User: The target is a nucleotidyltransferase domain-containing protein from the Bacteroidota/Chlorobiota group.

Target sequence: MYGLKSLEMKQIISVLEDFLEVEEAVIFGSRAMGNYRRSSDVDIALKGRLVNGEVTARVGAALNGLPGKPFRFDVVCYSELDNPVLIEHIGRVGQVLYRKRFAGFRLDPDSDYIR

Starting antibody Fv, numbered sequentially along each chain: VH: QVQLVQSGAEVKKPGSSVKVSCKASGYTISYSFLHWVRQAPGQGLEWIGWIYASVGLTEYNEKFKGKATITADESTNTAYMELSSLRSEDTAVYYCARLYTSYGEDYWGQGTLVTVSS VL: DIQMTQSPSTLSASVGDRVTITCRSSQSLSGKYSSNNLEWYQQKPGKAPKLLIYKTSSLQSGVPARFSGSGSGTEFTLTISSLQPDDFATYYCFQDGYGPGTFGQGTKVEVK

Structure prediction before any mutation:
């Protein structure tokens, strides 16, 4: 899926899970559109009430620190985007890769959304 | 409260198949790795595979490729594992599990005993 | 695929003993950003396993401080600094960061 191997997907999700600020991660760009190459960037938009430039930079560093990849991650903070073309693109082609889970709490959008 | 509740014990003949269910409550299986693990009587744990349902990805232990099929139904929040061409050595307890997350807790189903005898 | 070999297979010990269990992988699990992949599980008869240690050395919430994990490369250890009655169980190492998941064969810790 998205031209990513199962191990690569496991590693990406595991990194995202380590950042509790991240409520949702959306893959976009060529990987979401299906017109990627093996070396194409992996474009990820982060969503969350507590996601900012600092959190986004830390997530990007962690993802780009994963070894043995022929590609790089381009990670953006969705709420801080001011480019309307990019916002429209993410809204149109973006696909949810990861959504945060909260056991026992109704404040988690996942819990409320499942209804 | 997170729970994984598995279907009941099964007794099967060699050559048949079995499908074990694992219903999750207290979280959504769509965005988590759900693992299947077996344990034959008196033996250790043996990893079968995982599913990440929202992306439709699976990974299998090479030993179980062509033997096990892991699926999920997101609308019922339920994962399934089907074993084909059952043999007596497939007699085991089968667990579904959500393993380590940053939320700090692993969750295991209660186990499903599958007995294969002629 | 990666093979995980535990030693010993069975260990007899008394309450208060220091217990060390070794897990060896067929390929290095260590790298600049990959040392996080090894877990230790505890299992008691008739029960599902329970996570003790993740990322080689991090204690799971609620796990007593007498448990510790260490290691890198191909060799990892679980140590119980002073064995308690609740610690008689079977222990498994596990990895899934380097391909398909793999458990060690287990180490049974039993009363001497």
């Amino acid at each position: 899926m998205y031209g990513l191997k199962s191990l690569e997907m496991k590693q990406i999700i595991s990194v995202l899970e380590d950042f509790l600020e991240v409520e949702e991660a959306v893959i976009f760009g060529s990987r979401a559109m299906g017109n990627y190459r093996r070396s194409s960037d992996v474009d990820i938009a982060l969503k969350g009430r507590l996601v900012n430039g600092e959190v986004t930079a830390r997530v990007g560093a962690a993802l780009n620190g994963l070894p043995g990849k022929p590609f790089r991650f381009d990670v953006v903070c969705y709420s801080e985007l001011d480019n309307p073309v990019l916002i429209e693109h993410i809204g149109r082609v973006g696909q949810v890769l990861y959504r945060k889970r909260f056991a026992g709490f109704r404040l988690d959008p996942d819990s409320d959304y499942i209804r | 409260q997170v729970q994984l509740v598995q279907s009941g014990a099964e007794v099967k003949k060699p050559g048949s198949s079995v499908k074990v269910s694992c219903k999750a409550s207290g979280y959504t299986i769509s965005y988590s790795f759900l693992h299947w693990v077996r344990q034959a009587p008196g033996q250790g744990l043996e990893w079968i595979g995982w599913i990440y349902a929202s992306v439709g990805l699976t990974e299998y232990n090479e030993k179980f490729k062509g033997k096990a099929t892991i699926t999920a139904d997101e609308s019922t929040n339920t994962a399934y594992m089907e074993l084909s061409s059952l043999r007596s050595e497939d007699t085991a307890v089968y667990y579904c599990a959500r393993l380590y997350t940053s939320y700090g807790e692993d969750y295991w189903g209660q186990g499903t005993l599958v007995t294969v005898s002629s | 695929d990666i093979q995980m070999t535990q030693s010993p297979s069975t260990l007899s010990a008394s309450v208060g003993d220091r217990v060390t269990i070794t897990c060896r992988s067929s390929q290095s699990l260590s790298g600049k950003y990959s040392s996080n992949n090894l877990e230790w599980y505890q299992q008691k008869p008739g029960k599902a396993p329970k996570l003790l240690i993740y990322k080689t050395s991090s204690l799971q919430s609620g796990v007593p401080a007498r448990f510790s994990g260490s290691g890198s490369g191909t060799e990892f250890t679980l140590t119980i600094s002073s064995l308690q009655p609740d610690d008689f169980a079977t222990y498994y190492c596990f990895q899934d960061g380097y391909g398909p998941g793999t458990f060690g064969q287990g180490t049974k810790v039993e009363v001497k």

All structures and all gains, losses and neutral effects here are computational estimates, not measurements.

The first design changes heavy Tyr31 to Gly, Thr101 to Pro and Tyr103 to Arg. Tyr31 lies against target Val96 through Arg99, and Thr101 grazes target Glu17 and Arg101. Tyr103 contacts target Leu20, Lys100 and Arg101, hydrogen bonding to the Arg101 backbone. What happens to complex formation?

Model: It is predicted to be strongly disfavoured, with no reliable pose, so the starting design remains the template. Removing both aromatic rings and placing a positive charge near target Lys100 and Arg101 could each contribute.

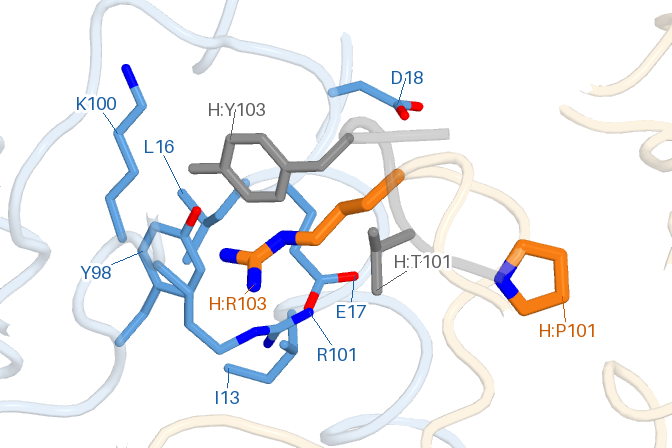
Heavy Tyr103 to Arg and Thr101 to Pro, overlaid on the template pose near target Glu17 and Arg101, with old side chains gray, new ones orange and target residues blue. Here and below, any dashes link polar atoms that lie close in one sampled model; some don't hold up in repeat predictions, and the text doesn't count them.

User: What is the expected effect of light Asp96 to Ile with Gly97 to Glu? Asp96 forms a salt bridge with target Lys10, and Gly97 brushes target Leu7 and Gln11.

Model: It is expected to diminish binding greatly, and the template stays. The complex cannot be modelled with confidence. Isoleucine cannot pair with the lysine's charge, and an acid next door apparently does not compensate.

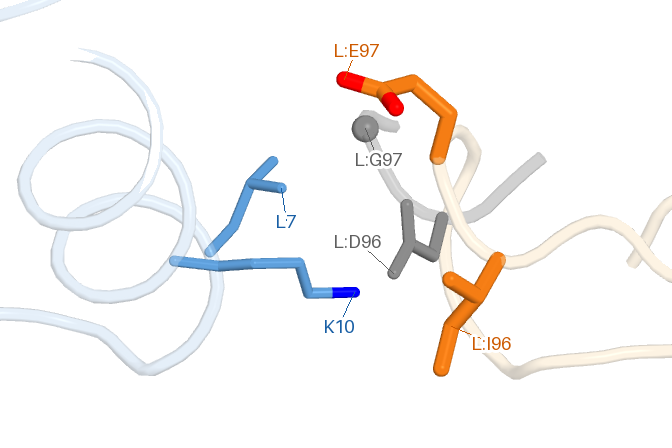
Light Asp96 to Ile and Gly97 to Glu beside target Leu7 and Lys10.

User: Is heavy Tyr31 to Gly alone, at the contact with target Val96 through Arg99, going to bind worse?

Model: Yes, far worse in the prediction, so it is dropped. No dependable pose emerges. Glycine leaves nothing to cover that target strand, suggesting that this CDR-H1 ring is an anchor.

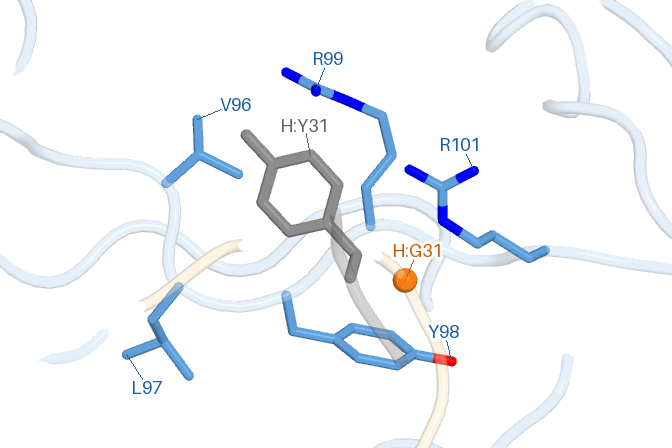
Heavy Tyr31 to Gly beside target Val96, Leu97, Tyr98 and Arg99.

User: Would heavy Ile29 to Phe with Leu57 to Ile be a gain or a loss? Ile29 has no steady target contact, and Leu57 rests on target Met9.

Model: A predicted gain, and this becomes the template. Ile57 keeps target Met9 and adds Ser6, so its branched shape may fit that helix better. Phe29 makes no steady contact, though an indirect effect on its loop is possible.

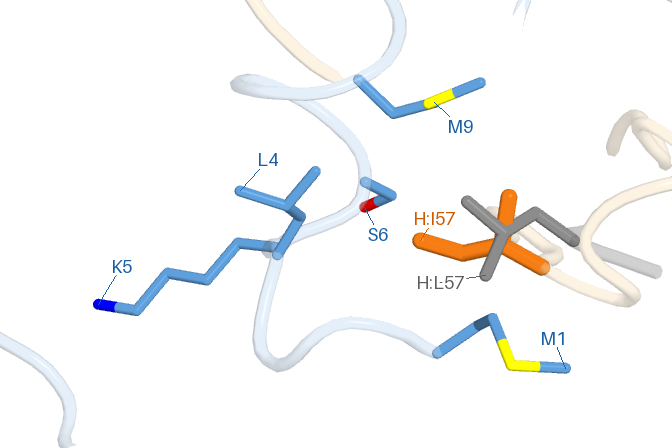
Heavy Leu57 to Ile near target Ser6 and Met9.

User: Classify light Gly31 to Ile, Asn37 to Tyr and Tyr98 to Val. Gly31 has no steady contact, Asn37 skims target Ser14, and Tyr98 skims target Leu7.

Model: Roughly neutral for predicted affinity, so the template is unchanged. Tyr37 packs against and hydrogen bonds to target Ser14, while Ile31 and Val98 remain peripheral. The added contact brings no evident net benefit.

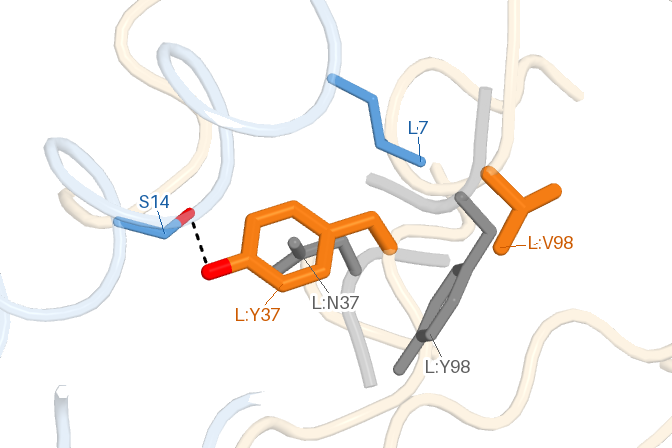
Light Asn37 to Tyr and Tyr98 to Val near target Ser14 and Leu7.

User: Would heavy Ser102 to Tyr, heavy Glu105 to Trp and light Lys32 to Ser make binding worse or better? Ser102 touches target Glu17, Glu105 forms a salt bridge with target Arg101, and Lys32 has no steady contact.

Model: Much worse, by prediction, and none is kept. The pose is uncertain, but two bulky rings may crowd CDR-H3, and tryptophan gives up the charge pairing.

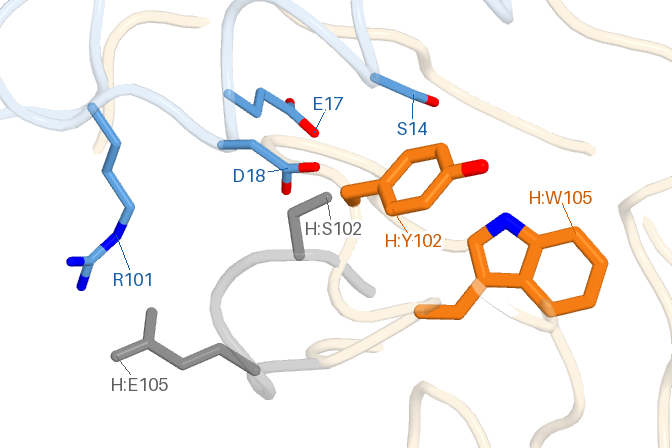
Heavy Ser102 to Tyr and Glu105 to Trp, overlaid on the template pose near target Glu17 and Arg101.

User: Predict complex formation for heavy Val55 to Thr, heavy Glu105 to Pro and light Lys55 to Leu. Val55 contacts target Met1, Tyr2 and Met9. Glu105 and Lys55 form salt bridges with target Arg101 and Asp18, respectively.

Model: It is predicted to be heavily disfavoured, leaving the template in place. No trustworthy arrangement appears. Losing both charge pairs is a plausible cause, and proline may also distort CDR-H3.

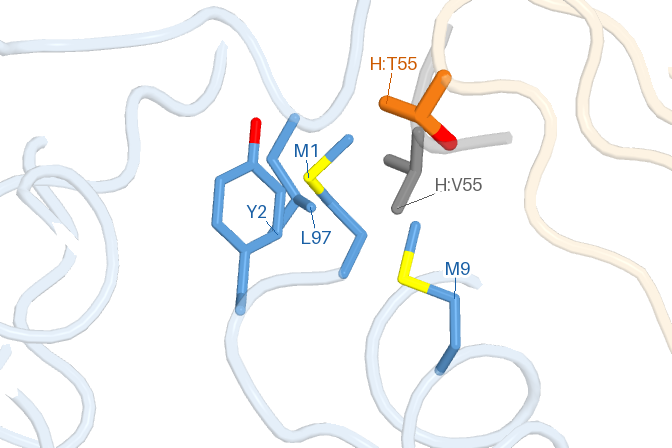
Heavy Val55 to Thr, overlaid on the template pose beside target Met1, Tyr2 and Met9.

User: What should I expect from heavy Thr58 to Gly, light Asn37 to Asp and light Gly97 to Asp? The old residues lightly touch the target: Thr58 at Ser6, Asn37 at Ser14, and Gly97 at Leu7 and Gln11.

Model: Binding is expected to diminish, so the template stands. The Gly58 backbone hydrogen bonds to target Ser6, Asp37 loses contact, and Asp97 only grazes the helix. Target Lys10 trades its salt bridge with light Asp96 for one with heavy Glu59, plus a hydrogen bond to the light Gly99 backbone. The added acids may disturb a better original pairing.

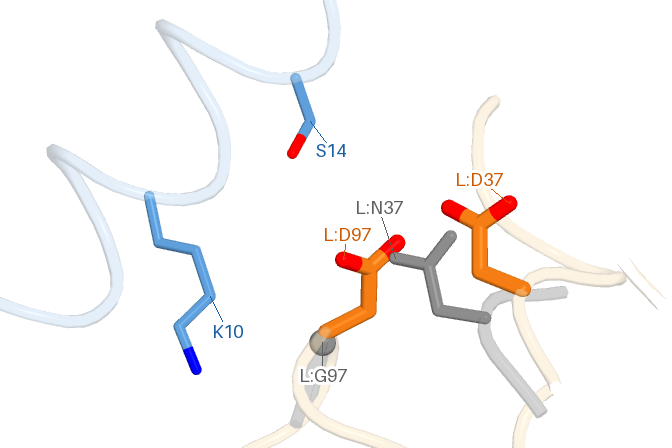
Light Gly97 to Asp and Asn37 to Asp near target Lys10 and Ser14.

User: Is a design with heavy Val55 to Lys, light Ser34 to Leu and light Gly97 to Phe going to bind worse? Val55 contacts target Met1, Tyr2 and Met9, Ser34 has no steady partner, and Gly97 brushes target Leu7 and Gln11.

Model: No, it is predicted to bind better and becomes the template. The pose shifts. Heavy Lys55 still contacts target Met1 and Tyr2, and hydrogen bonds to Tyr2 and the Val96 backbone. Leu34 reaches target Ala62 and Leu66. Phe97 packs against target Gln11, Ser14 and Leu66, its backbone hydrogen bonding to Gln11. Longer polar reach and more nonpolar coverage probably help, though no mutation can be credited alone.

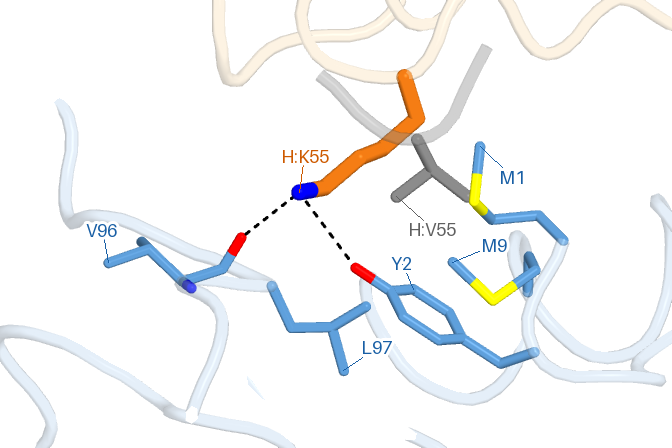
Heavy Val55 to Lys among target Met1, Tyr2, Met9, Val96 and Leu97.

User: On this template, is heavy Tyr31 to Gly a gain or a loss? The ring still covers target Val96 through Arg99.

Model: A large predicted loss, and Tyr31 stays. Gly31 makes no steady contact and the pose moves. Heavy Tyr52 loses its hydrogen bond to the target Leu97 backbone, and heavy Lys55 stops packing against target Tyr2. The ring therefore seems to hold neighbouring contacts in place too.

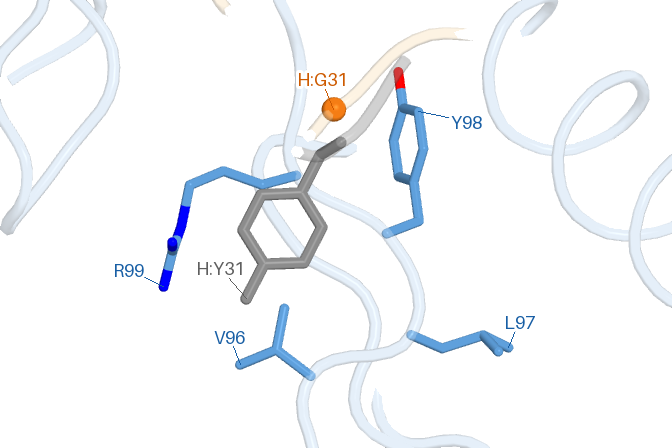
Heavy Tyr31 to Gly opposite target Val96 through Arg99.

User: How would you classify heavy Tyr31 to Gly with light Lys55 to Asn? They contact that same strand and, through a salt bridge, target Asp18.

Model: Strongly affinity-reducing in the prediction, without a credible pose, so neither is adopted. Asparagine removes a charge pair, but Gly31 is so damaging alone that the bridge's value cannot be judged here.

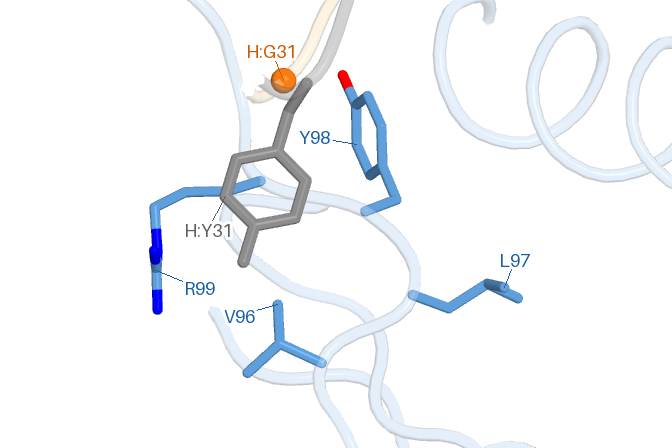
Heavy Tyr31 to Gly, overlaid on the template pose at target Val96 through Arg99.

User: Would heavy Thr28 to Ser make binding worse or better? Thr28 only brushes target Lys100, Arg101 and Phe102.

Model: Better, as modelled, and it joins the template. Ser28 grazes target Arg99 and Arg101. Elsewhere, light Lys32 now packs against target Gly65 and makes a backbone-to-backbone hydrogen bond with it. The local contacts do not explain the gain, though losing a methyl group may let the antibody settle differently.

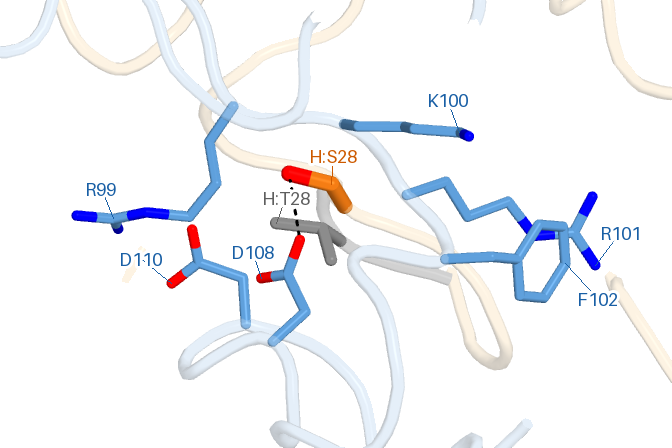
Heavy Thr28 to Ser near target Arg99, Lys100, Arg101 and Phe102.

User: Predict complex formation for heavy Gly26 to Leu, heavy Tyr27 to Val and light Gly99 to His. The Gly26 backbone hydrogen bonds to target Arg101, Tyr27 leans on that arginine, and Gly99 skims target Leu7.

Model: It is predicted to be sharply disfavoured, and the template holds. The placement is unresolved. Valine offers the arginine no aromatic face, and replacing either glycine could strain its loop.

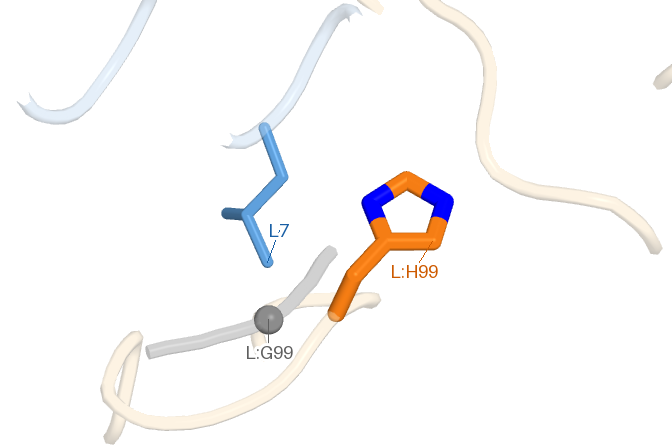
Light Gly99 to His, overlaid on the template pose near target Leu7.

User: What is expected of heavy Gly26 to Gln, heavy Ser30 to Tyr and light Phe97 to Asn? Gly26 bonds to target Arg101, and Ser30 has no steady contact. Phe97 covers target Gln11, Ser14, Val15 and Leu66, with a backbone hydrogen bond to Gln11.

Model: Binding is expected to fall steeply, so these are discarded. In a shifted pose, Gln26 merely grazes target Phe105, Tyr30 finds no partner, and Asn97 only skims the helix. Light Lys32 leaves target Gly65, and heavy Arg98 nears the like-charged target Arg101. Lost nonpolar packing and lost backbone bonds probably both matter.

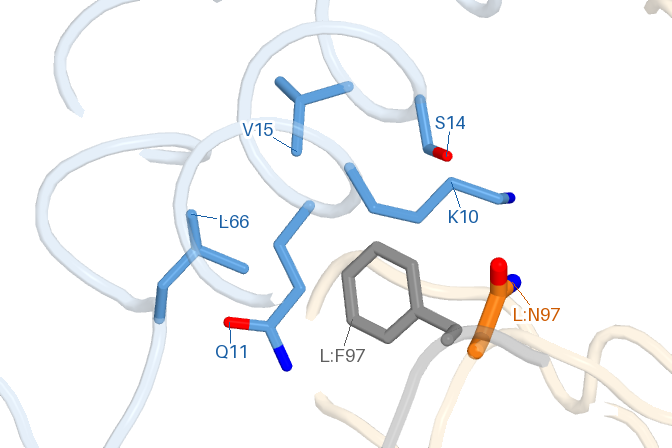
Light Phe97 to Asn near target Gln11, Ser14, Val15 and Leu66.

User: Is heavy Tyr52 to Asn with light Phe97 to Tyr going to bind worse? Tyr52 packs against target Ile13 and hydrogen bonds to the Leu97 backbone. Phe97 covers target Gln11, Ser14, Val15 and Leu66.

Model: Yes, the prediction is far worse, with no settled pose, and the template is retained. Asparagine is probably too short to do both jobs of Tyr52. The new hydroxyl at light 97 might also suit its partly nonpolar surroundings poorly.

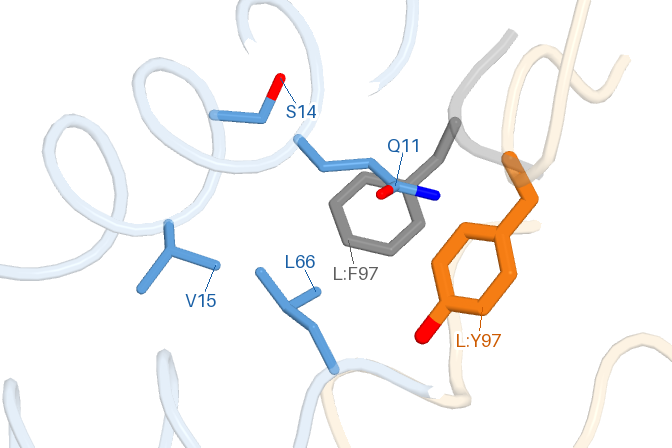
Light Phe97 to Tyr, overlaid on the template pose among target Gln11, Ser14, Val15 and Leu66.

User: Is heavy Ser102 to Arg a gain or a loss? The serine hydrogen bonds to target Asp18 and the Glu17 backbone.

Model: A large predicted loss, so serine stays. Arg102 lies against both acids but forms neither hydrogen bonds nor salt bridges with them. The pose shifts, and light Lys32 loses target Gly65. Size seems to matter more than charge here, consistent with the earlier design containing Tyr102.

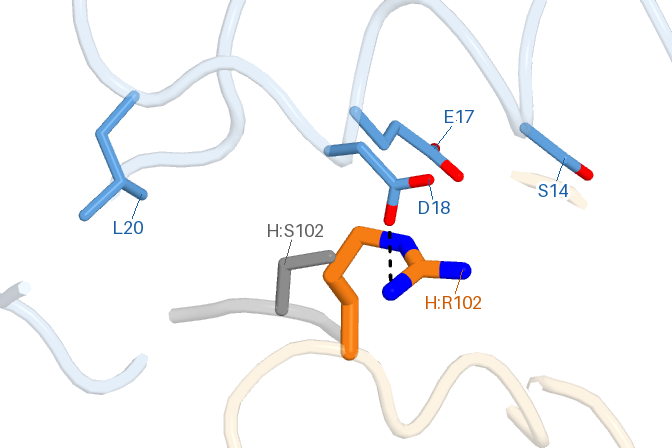
Heavy Ser102 to Arg beside target Glu17 and Asp18.

User: Classify heavy Ser28 to Asn with light Leu34 to Tyr. Ser28 grazes target Arg99 and Arg101, and Leu34 rests on target Ala62.

Model: Affinity-reducing, by prediction, and the template is kept. Asn28 packs against target Arg101, while Tyr34 trades target Ala62 for Val15 and Leu66. Heavy Ser102 gains packing on target Glu17, but heavy Arg98 approaches target Arg101. That repulsion may outweigh the added contacts.

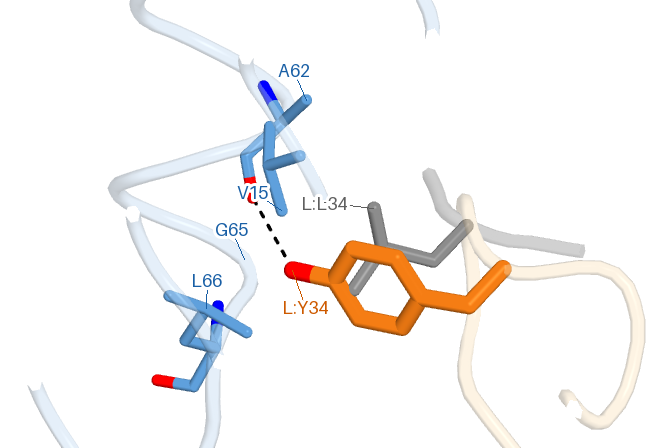
Light Leu34 to Tyr near target Val15, Ala62, Gly65 and Leu66.

User: Which design is best overall, and what does this target want?

Model: The best carries heavy Thr28 to Ser, Ile29 to Phe, Val55 to Lys and Leu57 to Ile, plus light Ser34 to Leu and Gly97 to Phe. It is predicted to bind far better than the start, with a confidently modelled interface.

Final sequence: VH: QVQLVQSGAEVKKPGSSVKVSCKASGYSFSYSFLHWVRQAPGQGLEWIGWIYASKGITEYNEKFKGKATITADESTNTAYMELSSLRSEDTAVYYCARLYTSYGEDYWGQGTLVTVSS VL: DIQMTQSPSTLSASVGDRVTITCRSSQSLSGKYLSNNLEWYQQKPGKAPKLLIYKTSSLQSGVPARFSGSGSGTEFTLTISSLQPDDFATYYCFQDFYGPGTFGQGTKVEVK

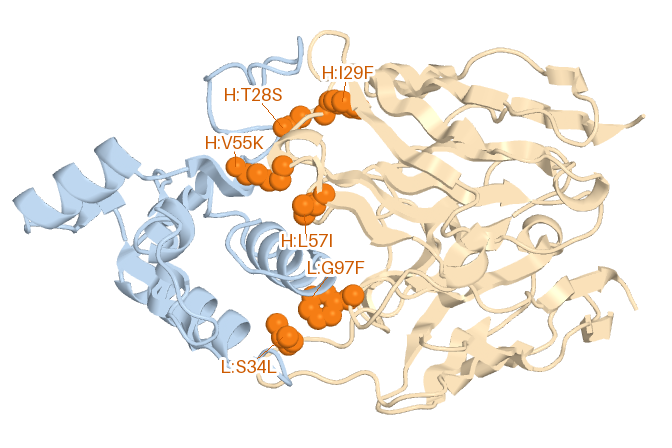
The final complex, with the target pale blue, the binder pale orange and the changed side chains as orange spheres.

The predictions most clearly favour keeping heavy Tyr31 against the target's Val96 to Arg99 strand, a small hydrogen-bonding serine at heavy 102 beside target Glu17 and Asp18, and serine over threonine at heavy 28. Single mutations support each of these.

Combined mutations and modelled contacts suggest the rest. On the heavy chain, they favour Tyr52 and the long, polar Lys55 reaching the strand's backbone, the nonpolar Ile57 on target Met9, and Gly26, Tyr27 and Tyr103 around target Arg101. On the light chain, they favour nonpolar Leu34 on target Ala62 and Phe97 near target Val15 and Leu66, with Asp96 and Lys55 pairing with the opposite charges of target Lys10 and Asp18.

The predictions argue against stripping the anchoring rings, putting bulk at heavy 102, removing those salt bridges, adding acids beside light Asp96, or drawing positive charge toward target Arg101.